The starting design is an antibody Fv directed at the 50S ribosomal protein L7ae of an unclassified Sulfurihydrogenibium.

Target: MDLEAEKKVVSLLQFAYKSGKLRFGYENLHKLKGRYFLILAKDLSGNTKKNILKLNKFEIYFFKNKQELGKIFGKNNVGVIAVLEDNLGREIKRFLKG

Starting design: VH: EVQLQESGPSLVKPSQTLSLTCSVTGDSSTINLWSWIRKFPGNKLEYMGYIIDVETIYYHPSLKSRISITRDTSKNQYYLQLNSVTTEDTATYYCARTDSVYWGQGTSVTVSS VL: DIVLTQSPATLSVTPGDSVSLSCRASQSVGFFLHWYQQKSHESPRLLIKYVSESVSGIPSRFSGSGSGTDFTLSINSVETEDFGMYFCQQSKNDGDTFGGGTKLEIK

Predicted starting complex, target first:
Amino acid sequence: MDLEAEKKVVSLLQFAYKSGKLRFGYENLHKLKGRYFLILAKDLSGNTKKNILKLNKFEIYFFKNKQELGKIFGKNNVGVIAVLEDNLGREIKRFLKG
Amino acid sequence: EVQLQESGPSLVKPSQTLSLTCSVTGDSSTINLWSWIRKFPGNKLEYMGYIIDVETIYYHPSLKSRISITRDTSKNQYYLQLNSVTTEDTATYYCARTDSVYWGQGTSVTVSS
Amino acid sequence: DIVLTQSPATLSVTPGDSVSLSCRASQSVGFFLHWYQQKSHESPRLLIKYVSESVSGIPSRFSGSGSGTDFTLSINSVETEDFGMYFCQQSKNDGDTFGGGTKLEIK
């Protein structure tokens, strides 16, 4: 992913956050209603990756590490982001594909 | 439709290395997790480990000194290697995909002199 | 290791009966508990994931419940194809384990 695409994803994620379009954390993913895709930190543990893949409900993209993702939203560490797949979410996904 | 098939020797001598292959057909382009599981005589199941990609591999702590899980994406094959086997490694070995919906048929391995 | 204890070891029933199979964990596994069926000469088949989540292609007569350390697989109106072994599995931490199994057999 080039630097311009990365900056665009960060900017769009910040807007999605302010718009209430994101869900954080992996423990409630199995209960999500509606269409979501996931952004996962690259440094998630293997056990967390295993359990998310076992849900088999989501399209998955890896982006940044937990500390970097946290900074996007003014949080400490962020490992798992569910993104509502509306028009904004589809635009985020487009840049994540490269 | 995804199908998995285990292959390898049915008899291995103690102290040798057990090598098994999981061949996959109907694979998708999505990220997947591929597991190895074995069933001992007496119906005890043991989760041995998994591989997601070349950067994410897990081994059960009881096996980590002698297990290796690898892949060859060009052949759509996943490999289990278990070193220094004993008669306690006699089991049926399975490979399984991500959500454990797709399993191979299993391959029976006996470790005996 | 987290030990999963299944009971009873064997359950003898007549087709049409409704049954419950128990799985108890030595420590809390949260919602990271899954159920498998294995019939004679077949591979295990995932029935229920994450305590109660249905799996595509699995009959609705199978359901799961519980939390923490105590979990139940329920089969409403057992059919002849349901006889075989049932295993629970936990995936909470690195070191997944299976229960010892319950054999469901015809009375």

Numbering is sequential along each chain; binder residues are marked VH or VL, and unmarked residues are the target's. All structures and binding outcomes are computational predictions, and none has been measured.

The Fv sits across the target helix running from Gly46 to Leu55. VH Tyr50 hydrogen-bonds to the backbone of Gly46 and Asn47, VH Ile52 lies against Lys49 and Leu53, and CDR-H3 reaches Lys54 and Asn56. VL Phe31 and VL Phe32 cover Tyr26, Glu27 and His30, while CDR-L3 hydrogen-bonds to Asn47 and Asn51 and forms a salt bridge from VL Asp96 to Lys50. Each round is compared with the baseline, the best design up to that point.

## Round 1

VL His34Asp/Lys92Asp is disfavored by the calculation. In the baseline, VL His34 rests against Lys54 and the backbone of VL Lys92 bonds to Asn47. The variant cannot be placed reliably, so the contacts do not reveal which new carboxylate is responsible. The starting design is kept.

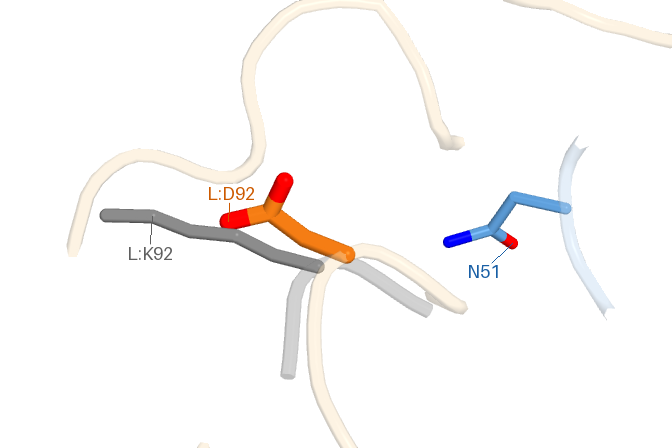
VL Lys92Asp near Asn51, with the old side chain in gray, the new one in orange and target residues in blue. Only one of the repeated predictions is pictured each time, with dashes for its possible hydrogen bonds; a bond that most other predictions lack is treated as absent in the text.

## Round 2

VL Gly95Pro/Asp96Glu is predicted to be advantageous. VL Asp96 pairs only with Lys50, whereas the longer glutamate bridges Lys50 and Lys54. VL Asp94 also gains a salt bridge to Lys50, although VL His34 and VL Tyr36 release Lys54. The proline makes no lasting target contact but may stiffen the loop. Both changes enter the baseline.

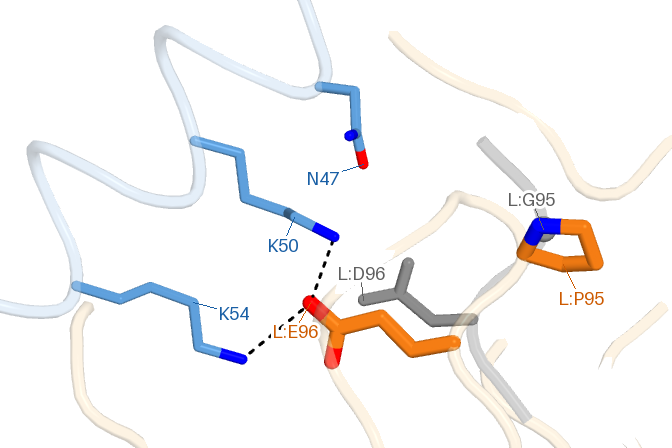
VL Gly95Pro/Asp96Glu with Asn47, Lys50 and Lys54.

## Round 3

The calculation strongly disfavors VL Phe31Val/Glu96Asn. Valine keeps the contact with His30 but loses Glu27. Neutral asparagine offers Lys50 a hydrogen bond in place of the salt bridges to Lys50 and Lys54, and several CDR-L3 backbone bonds disappear. The lost charge is a plausible cause, though it is not tested alone.

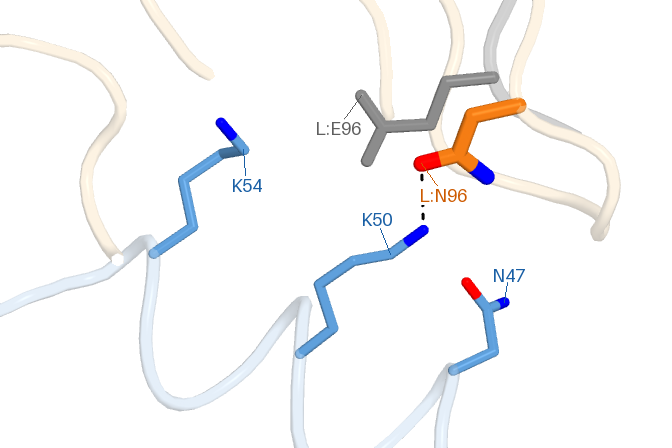
VL Glu96Asn with Asn47, Lys50 and Lys54.

## Round 4

VH Thr56Trp/Thr98Glu is predicted to be tolerated, with essentially no net effect. Tryptophan trades the threonine's hydrogen bond to Lys49 for packing against Gly46. Glutamate gives up Leu53 and only grazes Lys54, forming no salt bridge. Gains and losses may cancel, and the baseline stays as it is.

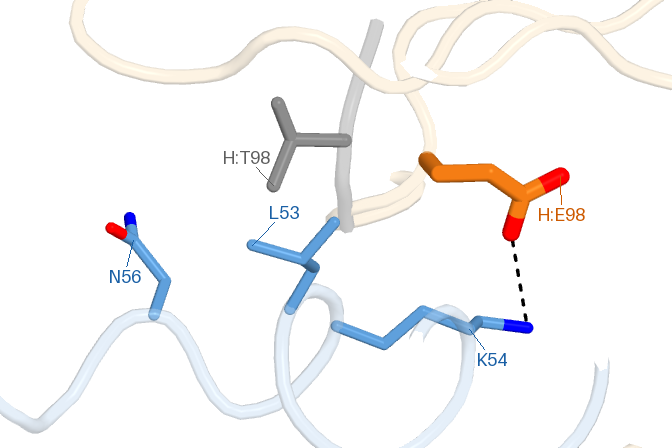
VH Thr98Glu with Leu53, Lys54 and Asn56.

## Round 5

VH Ile52Trp with VL Glu96Tyr is predicted to be severely damaging. No dependable complex emerges. Tyrosine cannot reproduce the glutamate's salt bridges, and tryptophan may be too large for the isoleucine's place against Lys49 and Leu53.

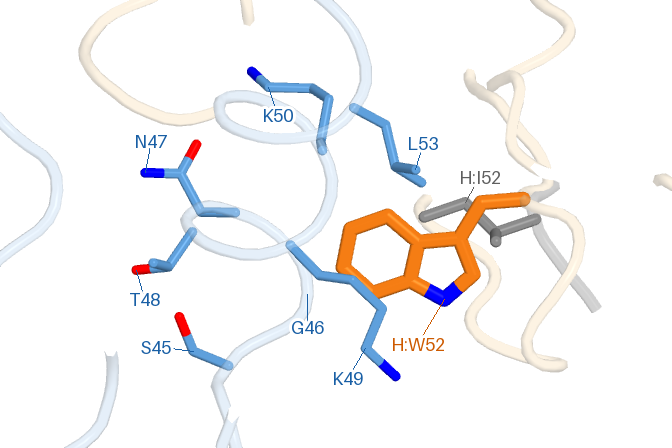
VH Ile52Trp, overlaid on the baseline pose, near Lys49, Lys50 and Leu53.

## Round 6

VL Phe31Ser/Lys92Arg is favored by the calculation. Serine still touches His30 but leaves Glu27, which now forms a salt bridge with the arginine. The backbone bonds from VL position 92 to Asn47 and Asn51 persist, and VL Glu53 gains a hydrogen bond to His30. Removing the ring may give the arginine access to Glu27. The pair is carried forward.

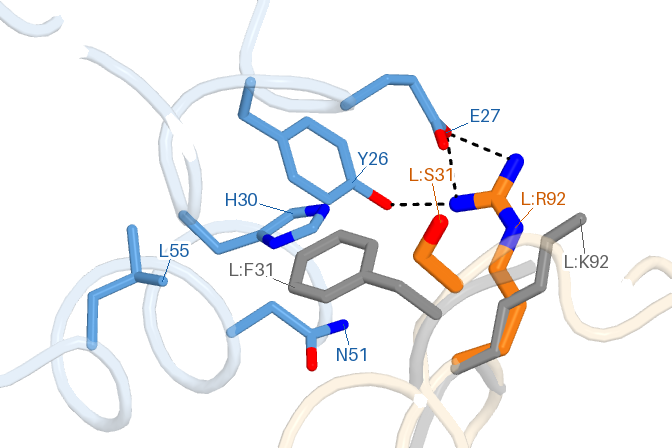
VL Phe31Ser/Lys92Arg with Tyr26, Glu27 and His30.

## Round 7

For VH Tyr50Phe with VL Glu96Tyr, the prediction is heavy damage. The variant has no trustworthy pose. It lacks both the hydroxyl that bonds to the Gly46 backbone and the carboxylate between Lys50 and Lys54, and either loss could matter.

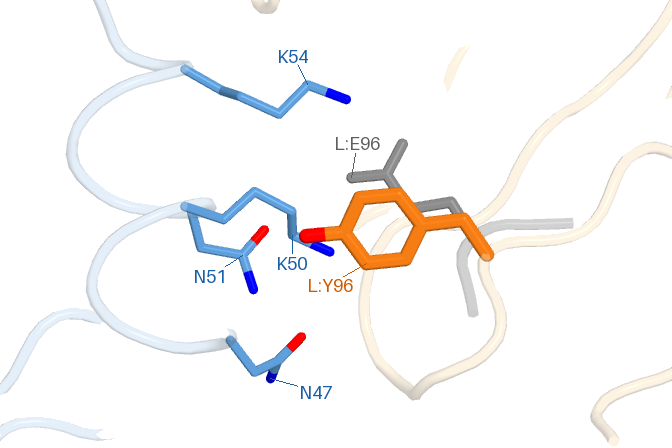
VL Glu96Tyr, overlaid on the baseline pose, near Lys50 and Lys54.

## Round 8

VH Tyr50Leu/Thr98Ala is strongly disfavored by the calculation. Leucine lies against Lys50 and Lys54 but cannot hydrogen-bond to the Gly46 backbone, and alanine no longer reaches Leu53. VH Ile31, VH Leu33 and VH Ile52 also lose contacts, suggesting that the smaller side chains loosen the VH side of the interface.

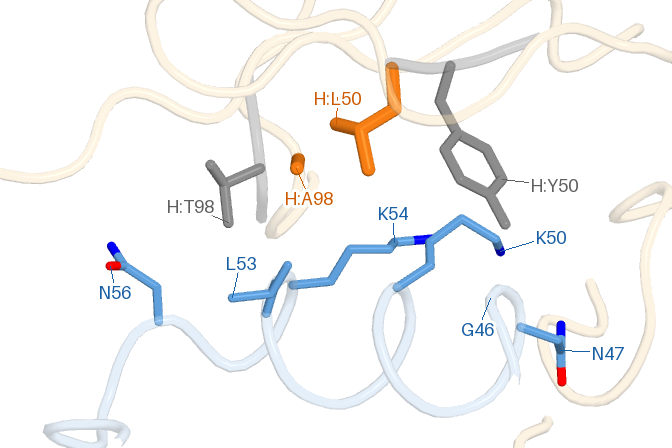
VH Tyr50Leu/Thr98Ala with Gly46, Lys50, Leu53 and Lys54.

## Round 9

VH Asp53Pro/Thr56Arg is predicted to do substantial damage. Arginine rests against Gly46 and forfeits the hydrogen bond to Lys49, while proline, like the aspartate before it, hardly meets the target. Since the baseline's bond to Lys49 is also lost without penalty in round 4, likelier causes are added positive charge near that lysine or a distorted CDR-H2.

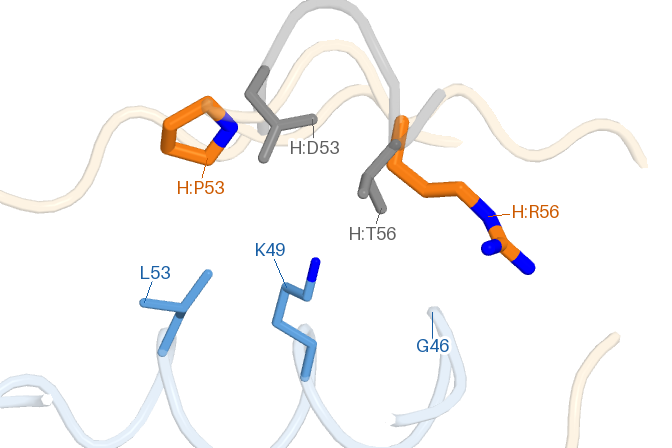
VH Asp53Pro/Thr56Arg with Gly46, Lys49 and Leu53.

## Round 10

The calculation weighs heavily against VH Asp99Phe with VL Asp94Tyr. In the baseline, VH Asp99 hydrogen-bonds to Asn56 and VL Asp94 pairs with Lys50. The variant finds no reliable placement, perhaps because bulky, uncharged rings suit neither polar site.

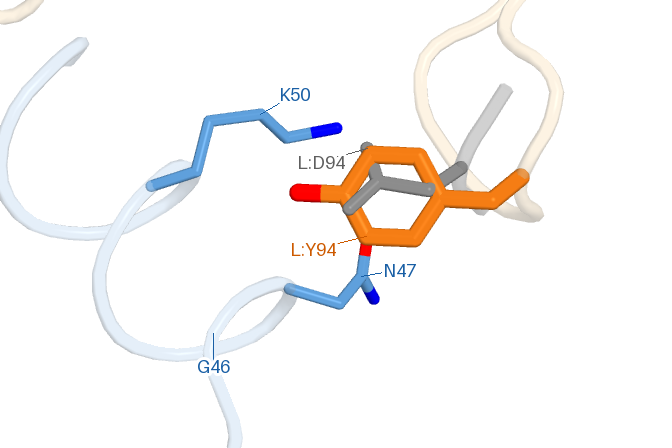
VL Asp94Tyr, overlaid on the baseline pose, near Gly46, Asn47 and Lys50.

## Round 11

VH Asp99Asn with VL Asp94Leu is strongly disfavored by the calculation. Asparagine loses Asn56 and merely brushes Lys54. Leucine still lies against Asn47 and Lys50, but without the backbone bond or salt bridge. Even these modestly sized replacements fare poorly, which suggests that charge matters at one or both positions.

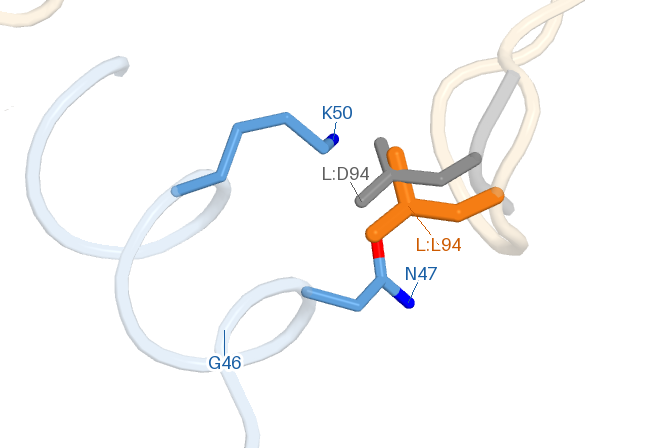
VL Asp94Leu with Gly46, Asn47 and Lys50.

## Round 12

VH Leu33Ala/Thr98Val is predicted to be advantageous. Alanine gives up the leucine's contact with Lys50, which VH Ile52 takes over. Valine, similar in shape to threonine but nonpolar, keeps Leu53 and adds both packing and a backbone hydrogen bond to Lys54. VH Ile31 moves from Leu53 to Asn56. The smaller residue may let CDR-H3 settle closer to the helix, and both changes join the baseline.

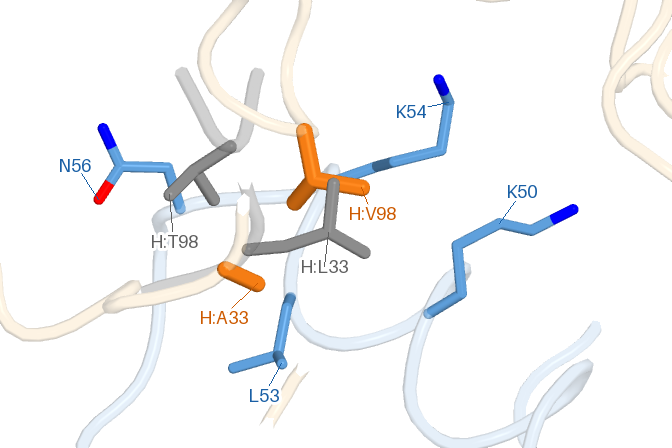
VH Leu33Ala/Thr98Val with Lys50, Leu53, Lys54 and Asn56.

## Round 13

Severe damage is predicted for VH Tyr50Phe/Ser100Tyr. Phenylalanine stays against Lys50 but has no hydroxyl for the backbone of Gly46 and Asn47. The new tyrosine makes no stable contact, where serine at least grazes Lys54, and VH Val98 loses its hold on Leu53 and its bond to Lys54. The result fits rounds 7 and 8 in pointing to the hydroxyl.

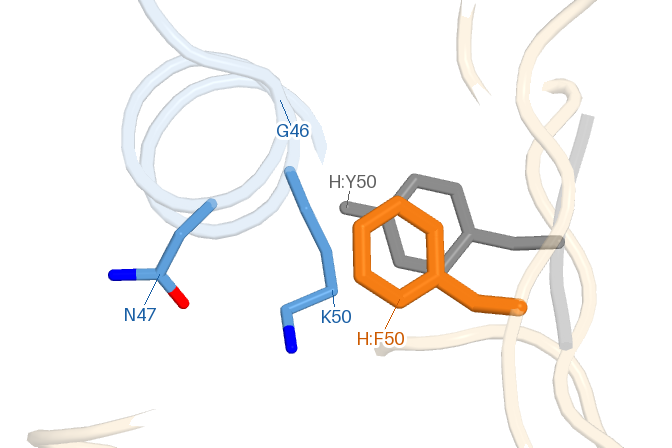
VH Tyr50Phe with Gly46, Asn47 and Lys50.

## Round 14

VH Ala33Phe with VL Asn93Asp is strongly disfavored by the calculation. Phenylalanine adds packing against Lys50 and Leu53, and VL position 93 remains at the fringe of Asn47. The contacts do not explain the decline, though crowding by the ring is possible.

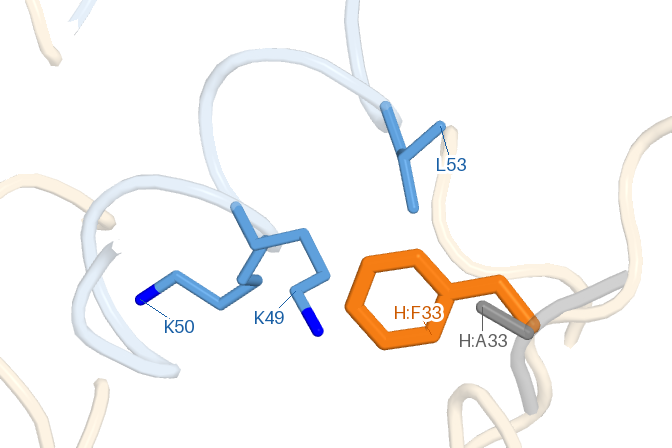
VH Ala33Phe with Lys49, Lys50 and Leu53.

## Round 15

VH Ile52Trp/Asp99Met is predicted to be highly damaging. The Fv shifts on the target. Tryptophan retains Leu53 but loses Lys49 and Lys50, and methionine touches Lys54 without bonding to Asn56. VH Tyr50 and VH Thr56 lose hydrogen bonds too, as might follow if the large ring pushes CDR-H2 away.

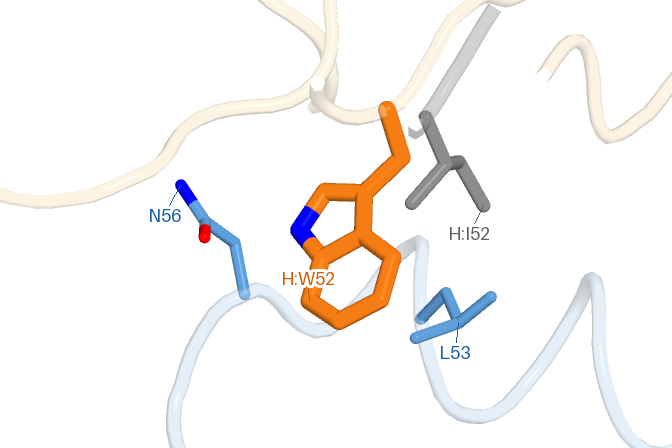
VH Ile52Trp near Leu53 and Asn56, with the baseline binder overlaid on the new pose.

## Round 16

The calculation strongly disfavors VH Tyr50Arg/Arg97Tyr. No convincing pose is obtained. Arginine would put positive charge beside Lys50, replacing the tyrosine that bonds to the helix backbone. VH Arg97 has only marginal contact with Asn56, but may support the shape of CDR-H3.

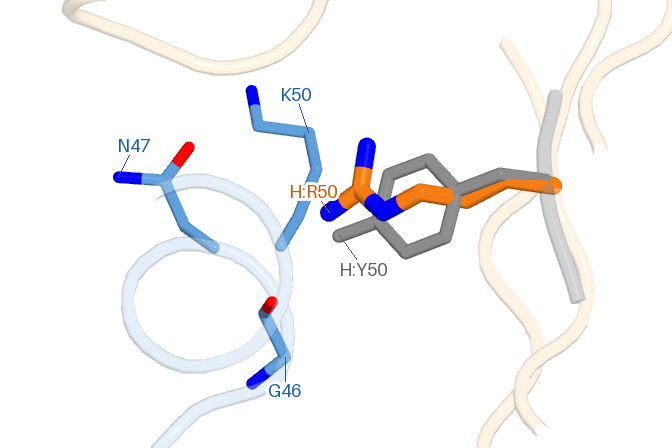
VH Tyr50Arg, overlaid on the baseline pose, near Gly46, Asn47 and Lys50.

## Round 17

VL Ser31Ile/Asp94Glu is predicted to be very damaging. Isoleucine touches His30 as serine does. Glutamate preserves the charge and still lies against Asn47, yet loses the backbone bond to it and the salt bridge to Lys50. The longer side chain appears to fit this site poorly.

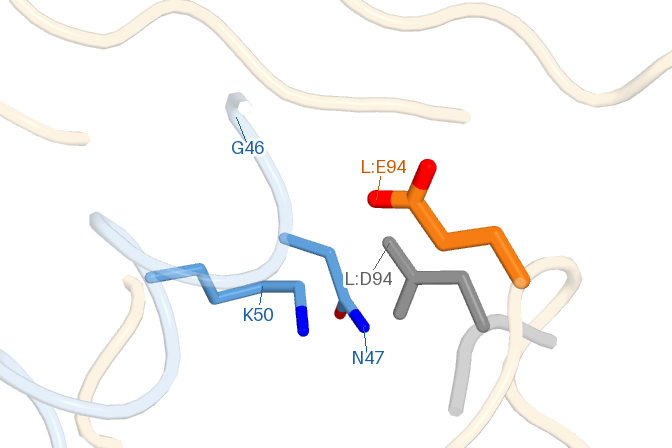
VL Asp94Glu with Gly46, Asn47 and Lys50.

## Round 18

VH Ile31Thr with VL Asp94Glu is strongly disfavored by the calculation. Threonine contacts Leu53 instead of Asn56, and glutamate again loses the bonds to Asn47 and Lys50. The same losses alongside a different partner change strengthen the inference that VL position 94 needs the shorter acid.

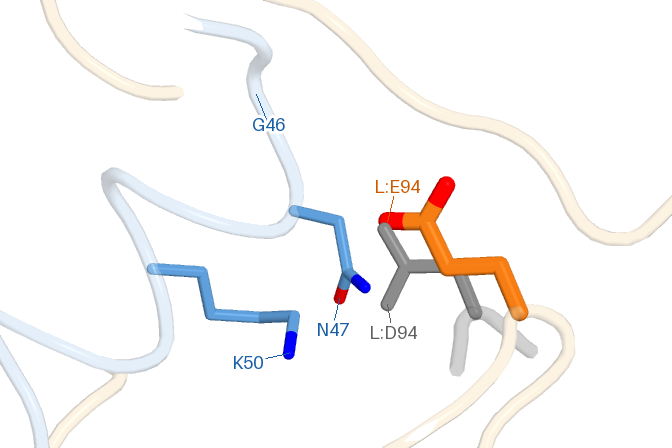
VL Asp94Glu beside Gly46, Asn47 and Lys50.

## The final design and the target's preferences

The best design is the round 12 baseline, carrying VH Leu33Ala/Thr98Val and VL Phe31Ser/Lys92Arg/Gly95Pro/Asp96Glu. The calculation favors it over the start by a wide margin and models its interface with confidence.

Final design: VH: EVQLQESGPSLVKPSQTLSLTCSVTGDSSTINAWSWIRKFPGNKLEYMGYIIDVETIYYHPSLKSRISITRDTSKNQYYLQLNSVTTEDTATYYCARVDSVYWGQGTSVTVSS VL: DIVLTQSPATLSVTPGDSVSLSCRASQSVGSFLHWYQQKSHESPRLLIKYVSESVSGIPSRFSGSGSGTDFTLSINSVETEDFGMYFCQQSRNDPETFGGGTKLEIK

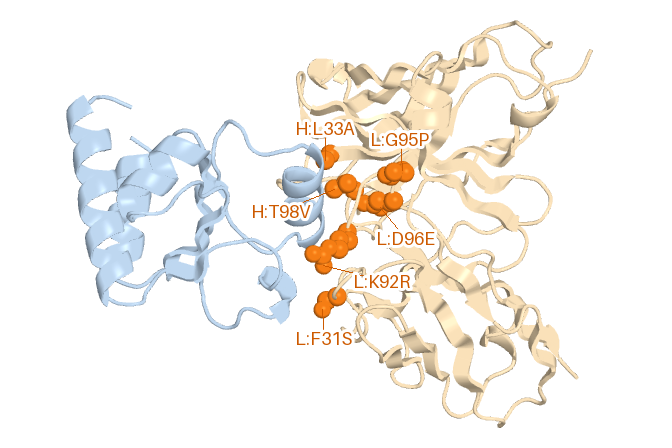
The final complex, with the target in pale blue, the binder in pale orange and side chains that differ from the start as orange spheres.

Because changes are always made in pairs, preferences at single positions are inferences. The predictions favor acids of the appropriate length facing the target's lysines: VL Glu96 between Lys50 and Lys54, and VL Asp94 beside Lys50. They also favor VL Arg92 opposite Glu27, together with a small VL Ser31 at His30. VL Ser91 bonds to Asn51 from the start, but is never varied.

On the VH side, the predictions favor Tyr50 of that chain bonding to the backbone of Gly46 and Asn47, and VH Asp99 bonding to Asn56. Around Leu53 and the lysine stems they favor compact nonpolar side chains: VH Ile52, VH Val98 and a small VH Ala33.

They argue against removing the charge at VL 94, VL 96 or VH 99, lengthening VL Asp94, losing the VH Tyr50 hydroxyl, placing large rings at VH 33 or VH 52, and adding arginine near Lys49 or Lys50.